User: The target is a PIN domain-containing protein from Verrucomicrobiota: MRLLDSNVVIYATQPSNAWLRGDMLSQPFAISQATRVEVLGWHRITPEDLRDLETFLEAGILLSITDAIADRAMRLRQEKKMSLGDAFIAATALEFDCELVTRNTDDYKHIAGLRLLNPFDQMPAALS

The starting nanobody, numbered sequentially along its chain, is: QVQLVESGGGSVQAGGSLRLSCAASGSGSGIIAMAWFRQAPGKGREGVAVIFVNPYYADAVKGRFTISQDNAKNTLYLQMNSLKPEDTAMYYCAAPLSLDSSGGLFEEEAYDYWGQGTQVTVSS

Folding the sequences together gives this model.
Amino acid sequence: MRLLDSNVVIYATQPSNAWLRGDMLSQPFAISQATRVEVLGWHRITPEDLRDLETFLEAGILLSITDAIADRAMRLRQEKKMSLGDAFIAATALEFDCELVTRNTDDYKHIAGLRLLNPFDQMPAALS
Amino acid sequence: QVQLVESGGGSVQAGGSLRLSCAASGSGSGIIAMAWFRQAPGKGREGVAVIFVNPYYADAVKGRFTISQDNAKNTLYLQMNSLKPEDTAMYYCAAPLSLDSSGGLFEEEAYDYWGQGTQVTVSS
């Protein structure tokens, strides 16, 4: 199962990235509650953007931040400097055995056992 | 720290077109929202176009300008068509530090990172 980070959720919902949205919807995907809060909680979000994001996320599985995820996120941050959000997303992917879909794979490459996918690396050459 | 570098400015006659680029570097997380602003001589900086999920435009440029992103290249674009002399300005790209930024979408206060600008000059 694929876990989408915040920027992949935003990119997949943009009208210009229909190919990415189609690819994400072609398989089961999940998001963390941390991602939901970060993206949908922007205080300047327009009603149109909120509606489009909510519509996309309804197709996904929402994963809660459990005590096990919080404990793992804590250990990840002890091992290397990470933002709170990145640590929660990485811990969620490890605890649920997800492939983390992110544009910023370099931010996570140090984490053993974490599977990473940058969806823009699989972009057809005609679209690049 | 995010660094923003604009390019693509220049001189063009009225009715012409230009495409501005803004390359973002040093970003640890992906781009959440990005905007184009412009400043004419002796004027304040004004918002031109903004993109988060959907694009939004100032009334003065609707139908003529198009904001877009190439997320693979971490680059923001502004396609400027049907240019008018009143479009003459220094054009800046901008990005917020986080989605917690205050200010309206077209207000400078919403954006923390700024490029140095690229000049657009439209002659009649």

Expert: Every structure and binding effect described here is computed, not measured.

User: The first design combines F52Y in CDR2 with G104D and L105T in CDR3. Binder Phe52 lies against target Ile10, Trp42, Ile45, Asp49 and Leu53, with a backbone hydrogen bond to Gln14. Gly104 grazes target Arg44, and Leu105 rests on target Trp42. What happens?

Expert: It scores level with the parent sequence, which stays. Tyr52 adds a hydrogen bond to the backbone of target Val39, Asp104 remains peripheral, and Thr105 touches target Trp42 and Arg44.

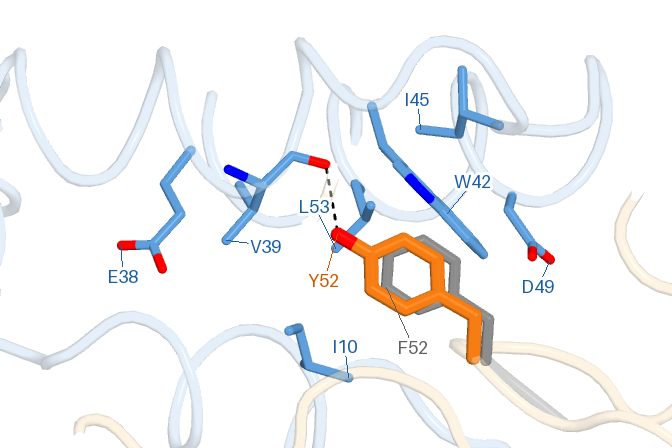
F52Y beside target Ile10, Val39 and Trp42, with the old side chain gray, the new one orange and target residues blue. Throughout, dashed lines are the polar contacts of just the one model drawn; the discussion ignores those that don't recur across predictions.

User: What about G30S, Y56H and D100L? Gly30 skims target Asn7, Tyr11 and Asn104, Tyr56 in CDR2 hydrogen-bonds to target Thr46, Glu48 and Asp49, and Asp100 in CDR3 brushes target Trp42 and His43.

Expert: Predicted binding is about unchanged, so none is kept. Ser30 reaches target Arg103 and Leu100 target Glu38, but His56 bonds only to target Asp49, and CDR3 loses backbone bonds. Gains and losses may cancel.

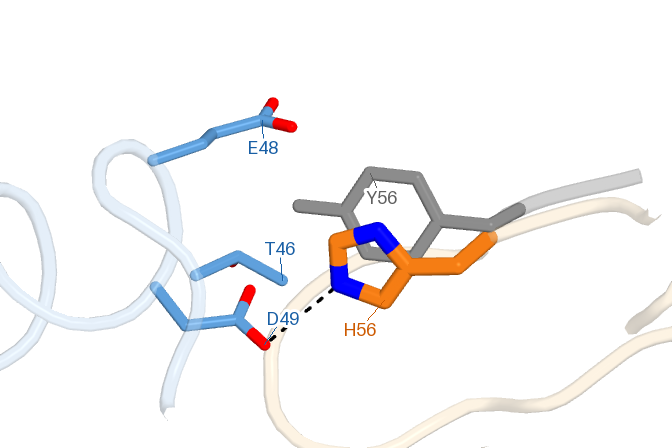
Y56H with target Thr46, Glu48 and Asp49.

User: And F52D with L105V, where both original residues touch target Trp42?

Expert: This is a large predicted loss, and no reliable pose emerges. A charge among hydrophobic residues and near target Asp49 is plausibly costly, though the effect of L105V cannot be separated.

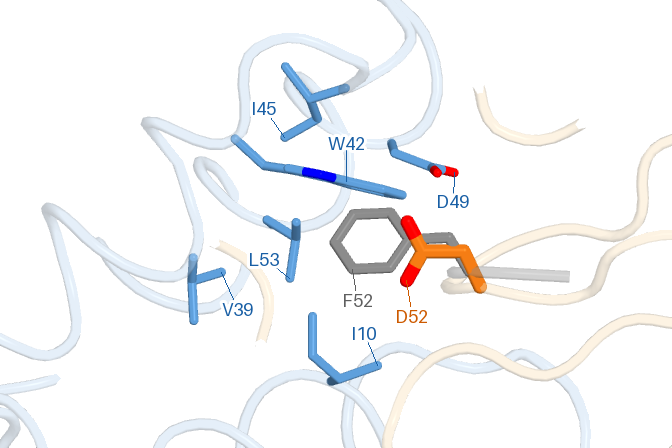
F52D among target Ile10, Trp42, Asp49 and Leu53.

User: How does G30S fare alone, at CDR1's loose contact with target Asn7, Tyr11 and Asn104?

Expert: It is computed to be neutral and is not retained. Ser30 only grazes target Asn7 and Asn104, apparently adding little, and Leu99 loses contact with target Glu38.

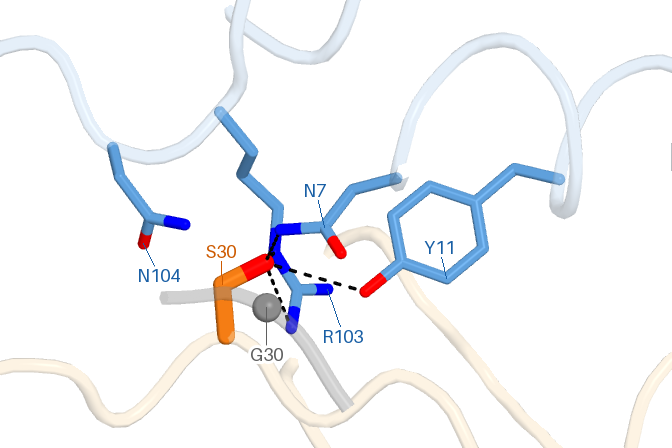
G30S near target Asn7, Tyr11, Arg103 and Asn104.

User: Ser101 in CDR3 has a backbone hydrogen bond to target His43. What does S101T do?

Expert: The score hardly moves, and the parent sequence stands. Thr101 merely brushes target His43, suggesting that the bond is dispensable.

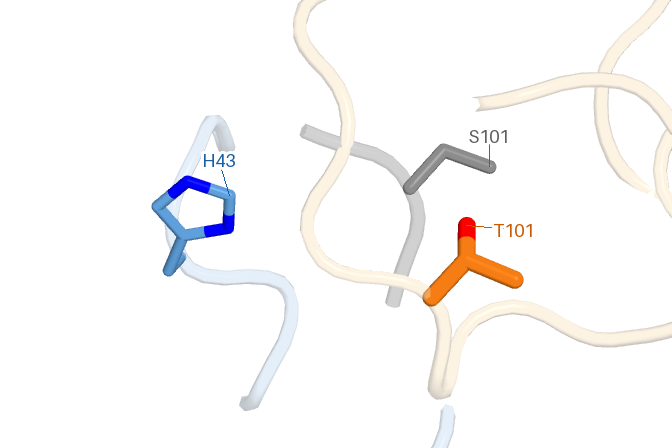
S101T beside target His43.

User: And S101P, at that same contact?

Expert: It is predicted to impair binding and is dropped. There is no dependable pose to inspect. Since threonine loses the bond harmlessly, proline's restriction of the backbone is the likelier cause.

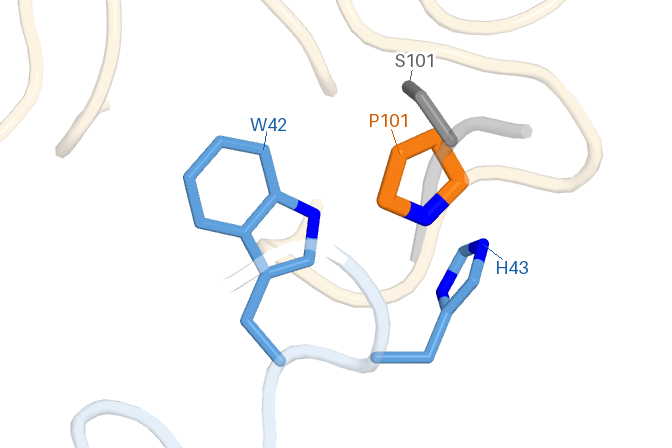
S101P near target Trp42 and His43.

User: What about F52Y alone, where Phe52 sits against target Ile10, Trp42 and Leu53?

Expert: It scores above the parent sequence and replaces it. The ring keeps its packing, and the added hydroxyl probably helps by bonding to the backbone of target Val39. Elsewhere, Ala33 meets target Trp42, while Ile31 loses its bond to target Tyr11. The earlier G104D and L105T together appear to offset this benefit.

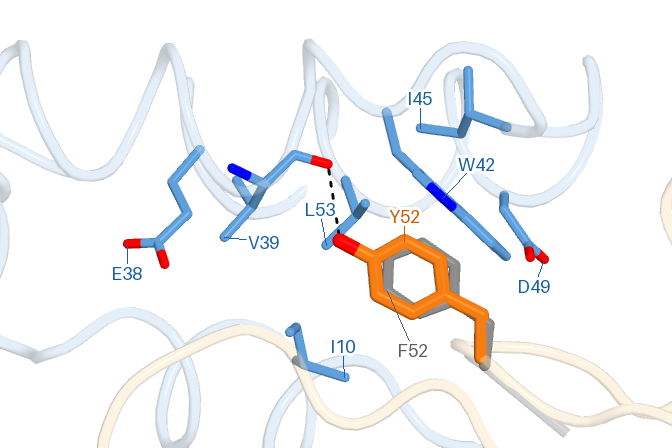
F52Y with target Ile10, Val39, Trp42 and Leu53.

User: Asn54 in CDR2 touches target Glu48 and hydrogen-bonds to Asp49 and Asp52. How does N54S compare?

Expert: It is inferior by the score, so Asn54 stays. Serine holds target Asp49 but loses Asp52 and Glu48, and Tyr56 also loses its bond to target Glu48. Serine seems too short to span this acidic patch.

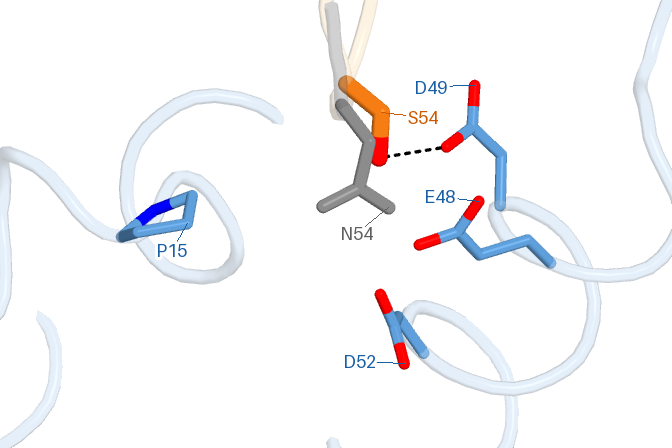
N54S facing target Glu48, Asp49 and Asp52.

User: Leu99 in CDR3 rests on target Trp42, with a backbone bond to His43. What does L99F bring?

Expert: There is no clear predicted change, and leucine remains. Phe99 spreads across target Glu38, Val39 and Trp42 but gives up the bond, possibly an even trade.

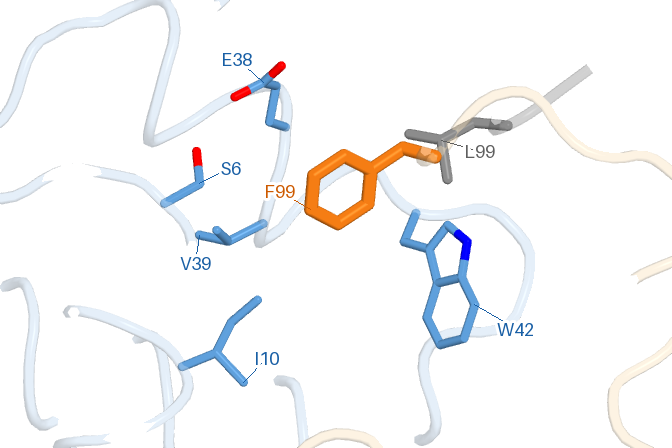
L99F by target Glu38, Val39 and Trp42, with the old binder laid onto the new pose.

User: And G103P in CDR3, where glycine makes a backbone bond to target Arg44?

Expert: The mutation is computed to be unfavorable and is discarded. The bond survives, so the contacts do not explain the result. Proline may strain the loop.

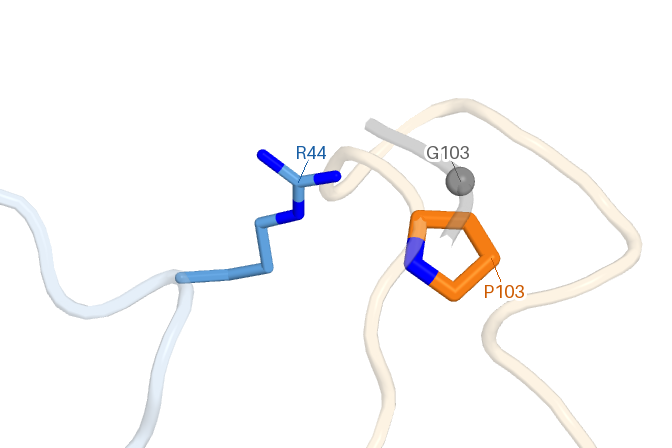
G103P beside target Arg44.

User: Pro96 in CDR3 has no consistent target contact. What follows from P96M?

Expert: It brings a predicted gain and joins the parent sequence. Met96 reaches target Trp42, while Ala33 leaves it. Ile31 gains backbone bonds to target Asn7 and Tyr11, and Ser102 replaces Leu99 in bonding to target His43. A flexible hydrophobic side chain plausibly suits the indole ring, and removing proline may also relax the loop.

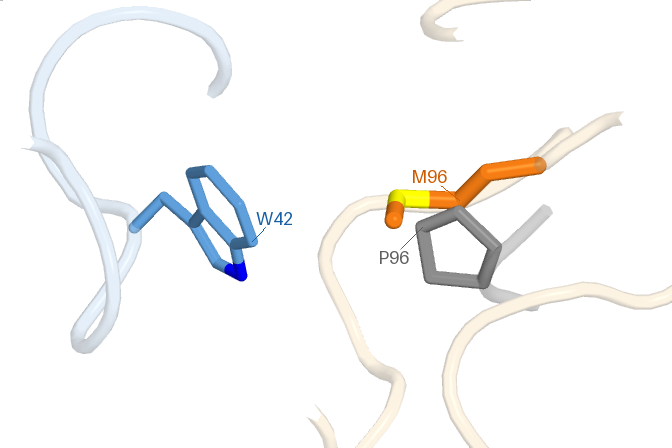
P96M with target Trp42.

User: Consider S27D, I31V and N54F. In CDR1, Ser27 has no stable partner and Ile31 has those backbone bonds. Asn54 engages target Glu48, Asp49 and Asp52.

Expert: The design scores far below the parent sequence and cannot be placed reliably. Phenylalanine cannot reproduce the amide's bonds to the acidic patch, making N54F a suspect, but the other mutations may contribute.

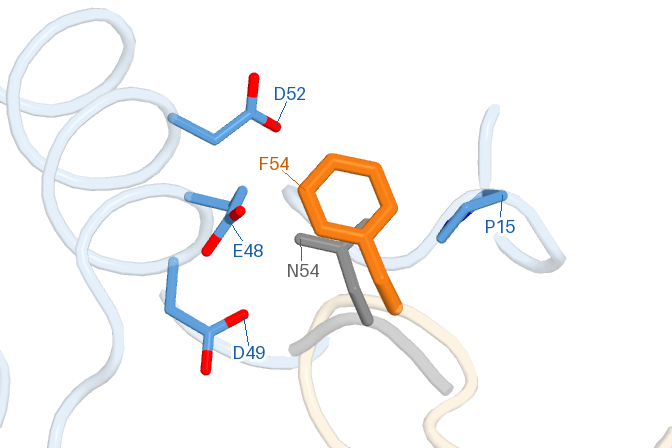
N54F near target Glu48, Asp49 and Asp52.

User: What about Y52N, Y56R and L99F? Tyr52 contacts target Ile10, Gln14, Val39, Trp42 and Leu53, Tyr56 bonds to target Thr46 and Asp49, and Leu99 touches target Trp42.

Expert: Together they are computed to be strongly unfavorable, and none is kept. Asn52 retains only target Gln14 and Trp42, and Ile32 loses target Ile10. Arg56 forms a salt bridge with target Asp49 and Phe99 packs more widely, but the lost aromatic packing may outweigh both.

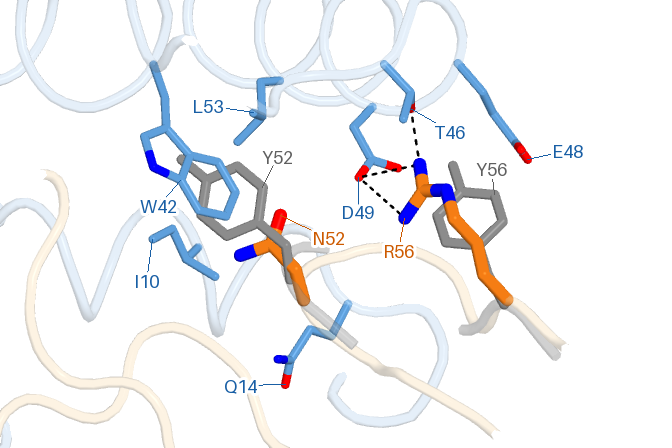
Y52N and Y56R with target Ile10, Trp42, Thr46 and Asp49.

User: And S102L with L105S in CDR3? Ser102 has backbone bonds to target His43 and Arg44, and Leu105 leans on target Trp42.

Expert: The predicted loss is large, so the parent sequence stays. Leu102 keeps only the bond to target His43. Ser105 still touches target Trp42, but a small polar residue probably covers it poorly. Either mutation could be responsible.

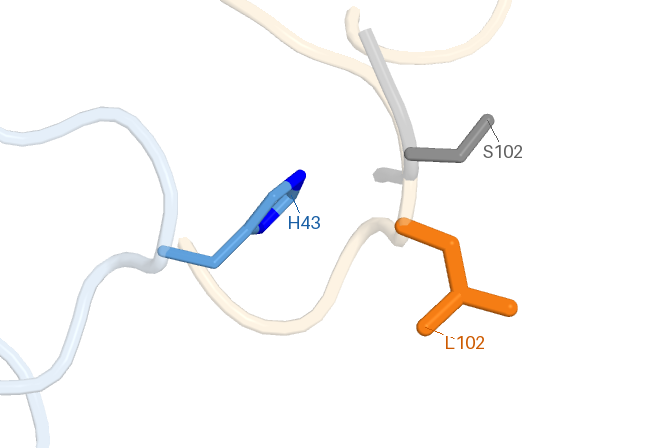
S102L beside target His43.

User: How about S102D at that position, with G30S, where glycine skims target Asn7 and Asn104?

Expert: The pair ties with the parent sequence by the score and is set aside. Asp102 bonds to target Arg44 but not His43. Ser29 gains contacts with target Tyr11 and Arg103, perhaps compensating.

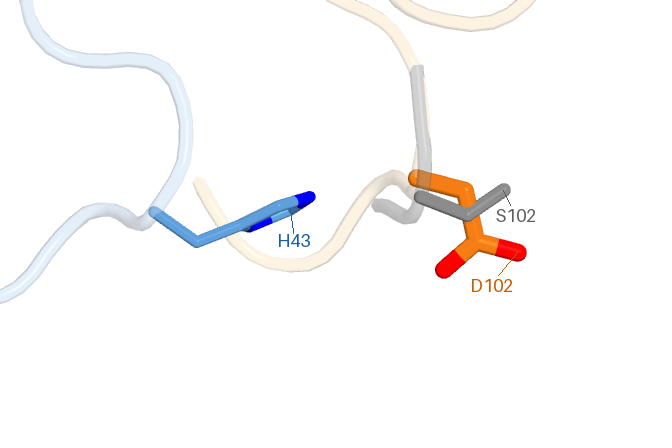
S102D beside target His43.

User: Ser29 in CDR1 lightly touches target Asn104 and Asp107. What does S29G do?

Expert: Computed binding stays about the same, and serine remains. Gly29 makes backbone bonds to target Asn7 and Tyr11, so added bonds need not raise the score.

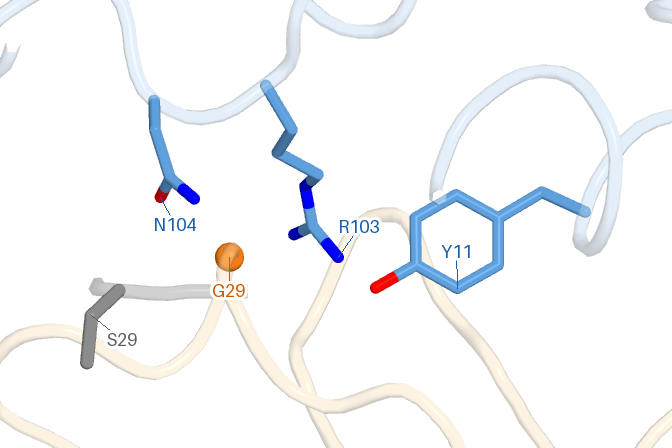
S29G near target Tyr11, Arg103 and Asn104, with the old binder laid onto the new pose.

User: What about G30S with G103A? Gly30 grazes target Asn7 and Asn104, and Gly103 now just brushes target Trp42 and Arg44.

Expert: This design is superior by the score, and both mutations carry forward. Both new residues remain marginal contacts, but Ser29 gains target Tyr11 and Arg103, and Ser101 bonds to target Trp42, while some other backbone bonds disappear. Replacing glycines may steady the loops without proline's constraint. G30S is neutral earlier, but G103A is never tested alone, so the credit stays with the pair.

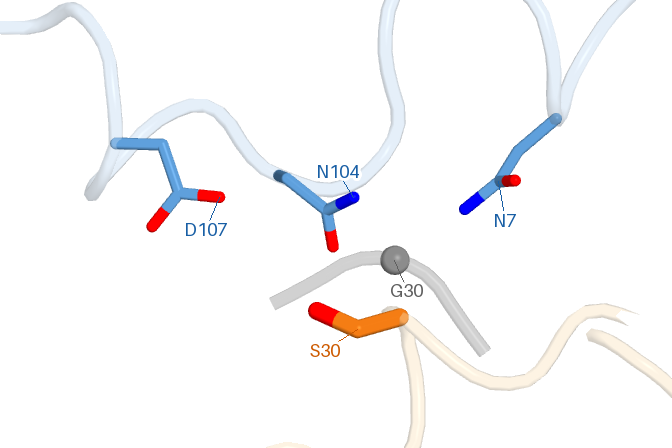
G30S near target Asn7, Asn104 and Asp107.

User: And G28I, S29G and Y52F? Gly28 in CDR1 has no regular contact, Ser29 now engages target Asn7, Tyr11, Arg103 and Asn104, and Tyr52 occupies its hydrophobic site, bonded to target Val39.

Expert: The combination is predicted to improve binding and becomes the parent sequence. Ile28 lies against target Arg103, and Gly29 makes backbone bonds to target Asn7, Tyr11 and Asn104. Phe52 still packs against target Ile10, Trp42 and Asp49 but lacks the Val39 bond, while framework Asn71 shifts to target Asn17. A better CDR1 fit may outweigh the lost hydroxyl, though no single mutation is isolated.

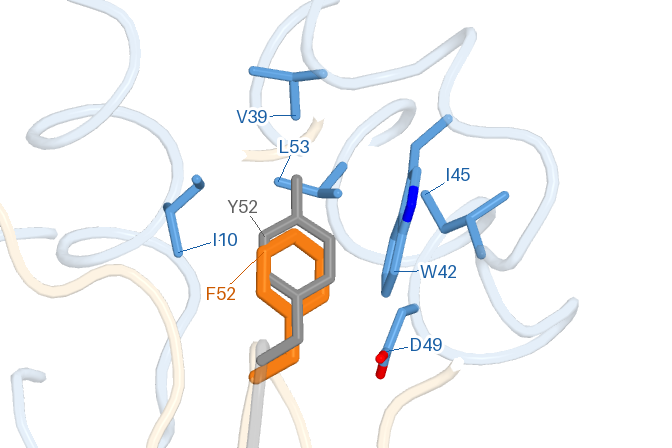
Y52F among target Ile10, Val39, Trp42 and Asp49.

User: Which design is best overall?

Expert: That one, carrying G28I, S29G, G30S, P96M and G103A, scores far above the start and has a confidently predicted interface: QVQLVESGGGSVQAGGSLRLSCAASGSIGSIIAMAWFRQAPGKGREGVAVIFVNPYYADAVKGRFTISQDNAKNTLYLQMNSLKPEDTAMYYCAAMLSLDSSAGLFEEEAYDYWGQGTQVTVSS

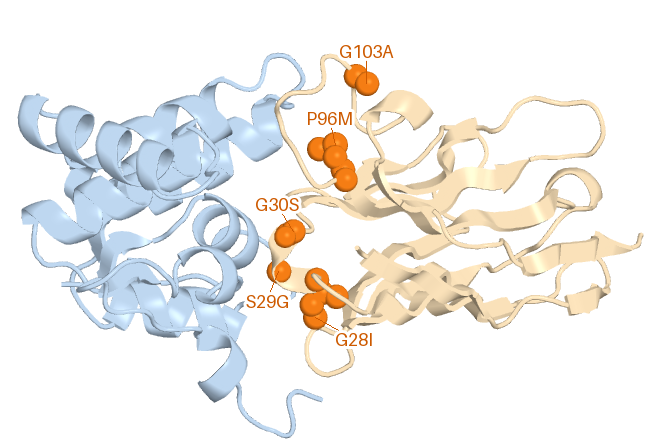
The final complex, with the target pale blue, the binder pale orange and side chains differing from the start as orange spheres.

User: What does this target want from a binder?

Expert: The predictions favor an aromatic ring at binder position 52 against target Ile10 and Trp42. Tyrosine leads in the isolated comparison, though phenylalanine serves in the best design. They also favor hydrophobic Met96, Leu99 and Leu105 around target Trp42, and the hydrogen-bond donors Asn54 and Tyr56 facing the acidic patch around target Asp49. In CDR1, the favored combination sets Ile28 against target Arg103 and small residues at 29 and 30, with backbone bonds to target Asn7, Tyr11 and Asn104.

They disfavor proline at binder positions 101 and 103, and shortening Asn54 to serine. On evidence from combined mutations only, they also argue against small polar residues at 52, a bulky hydrophobe at 54, and pairing Leu102 with Ser105.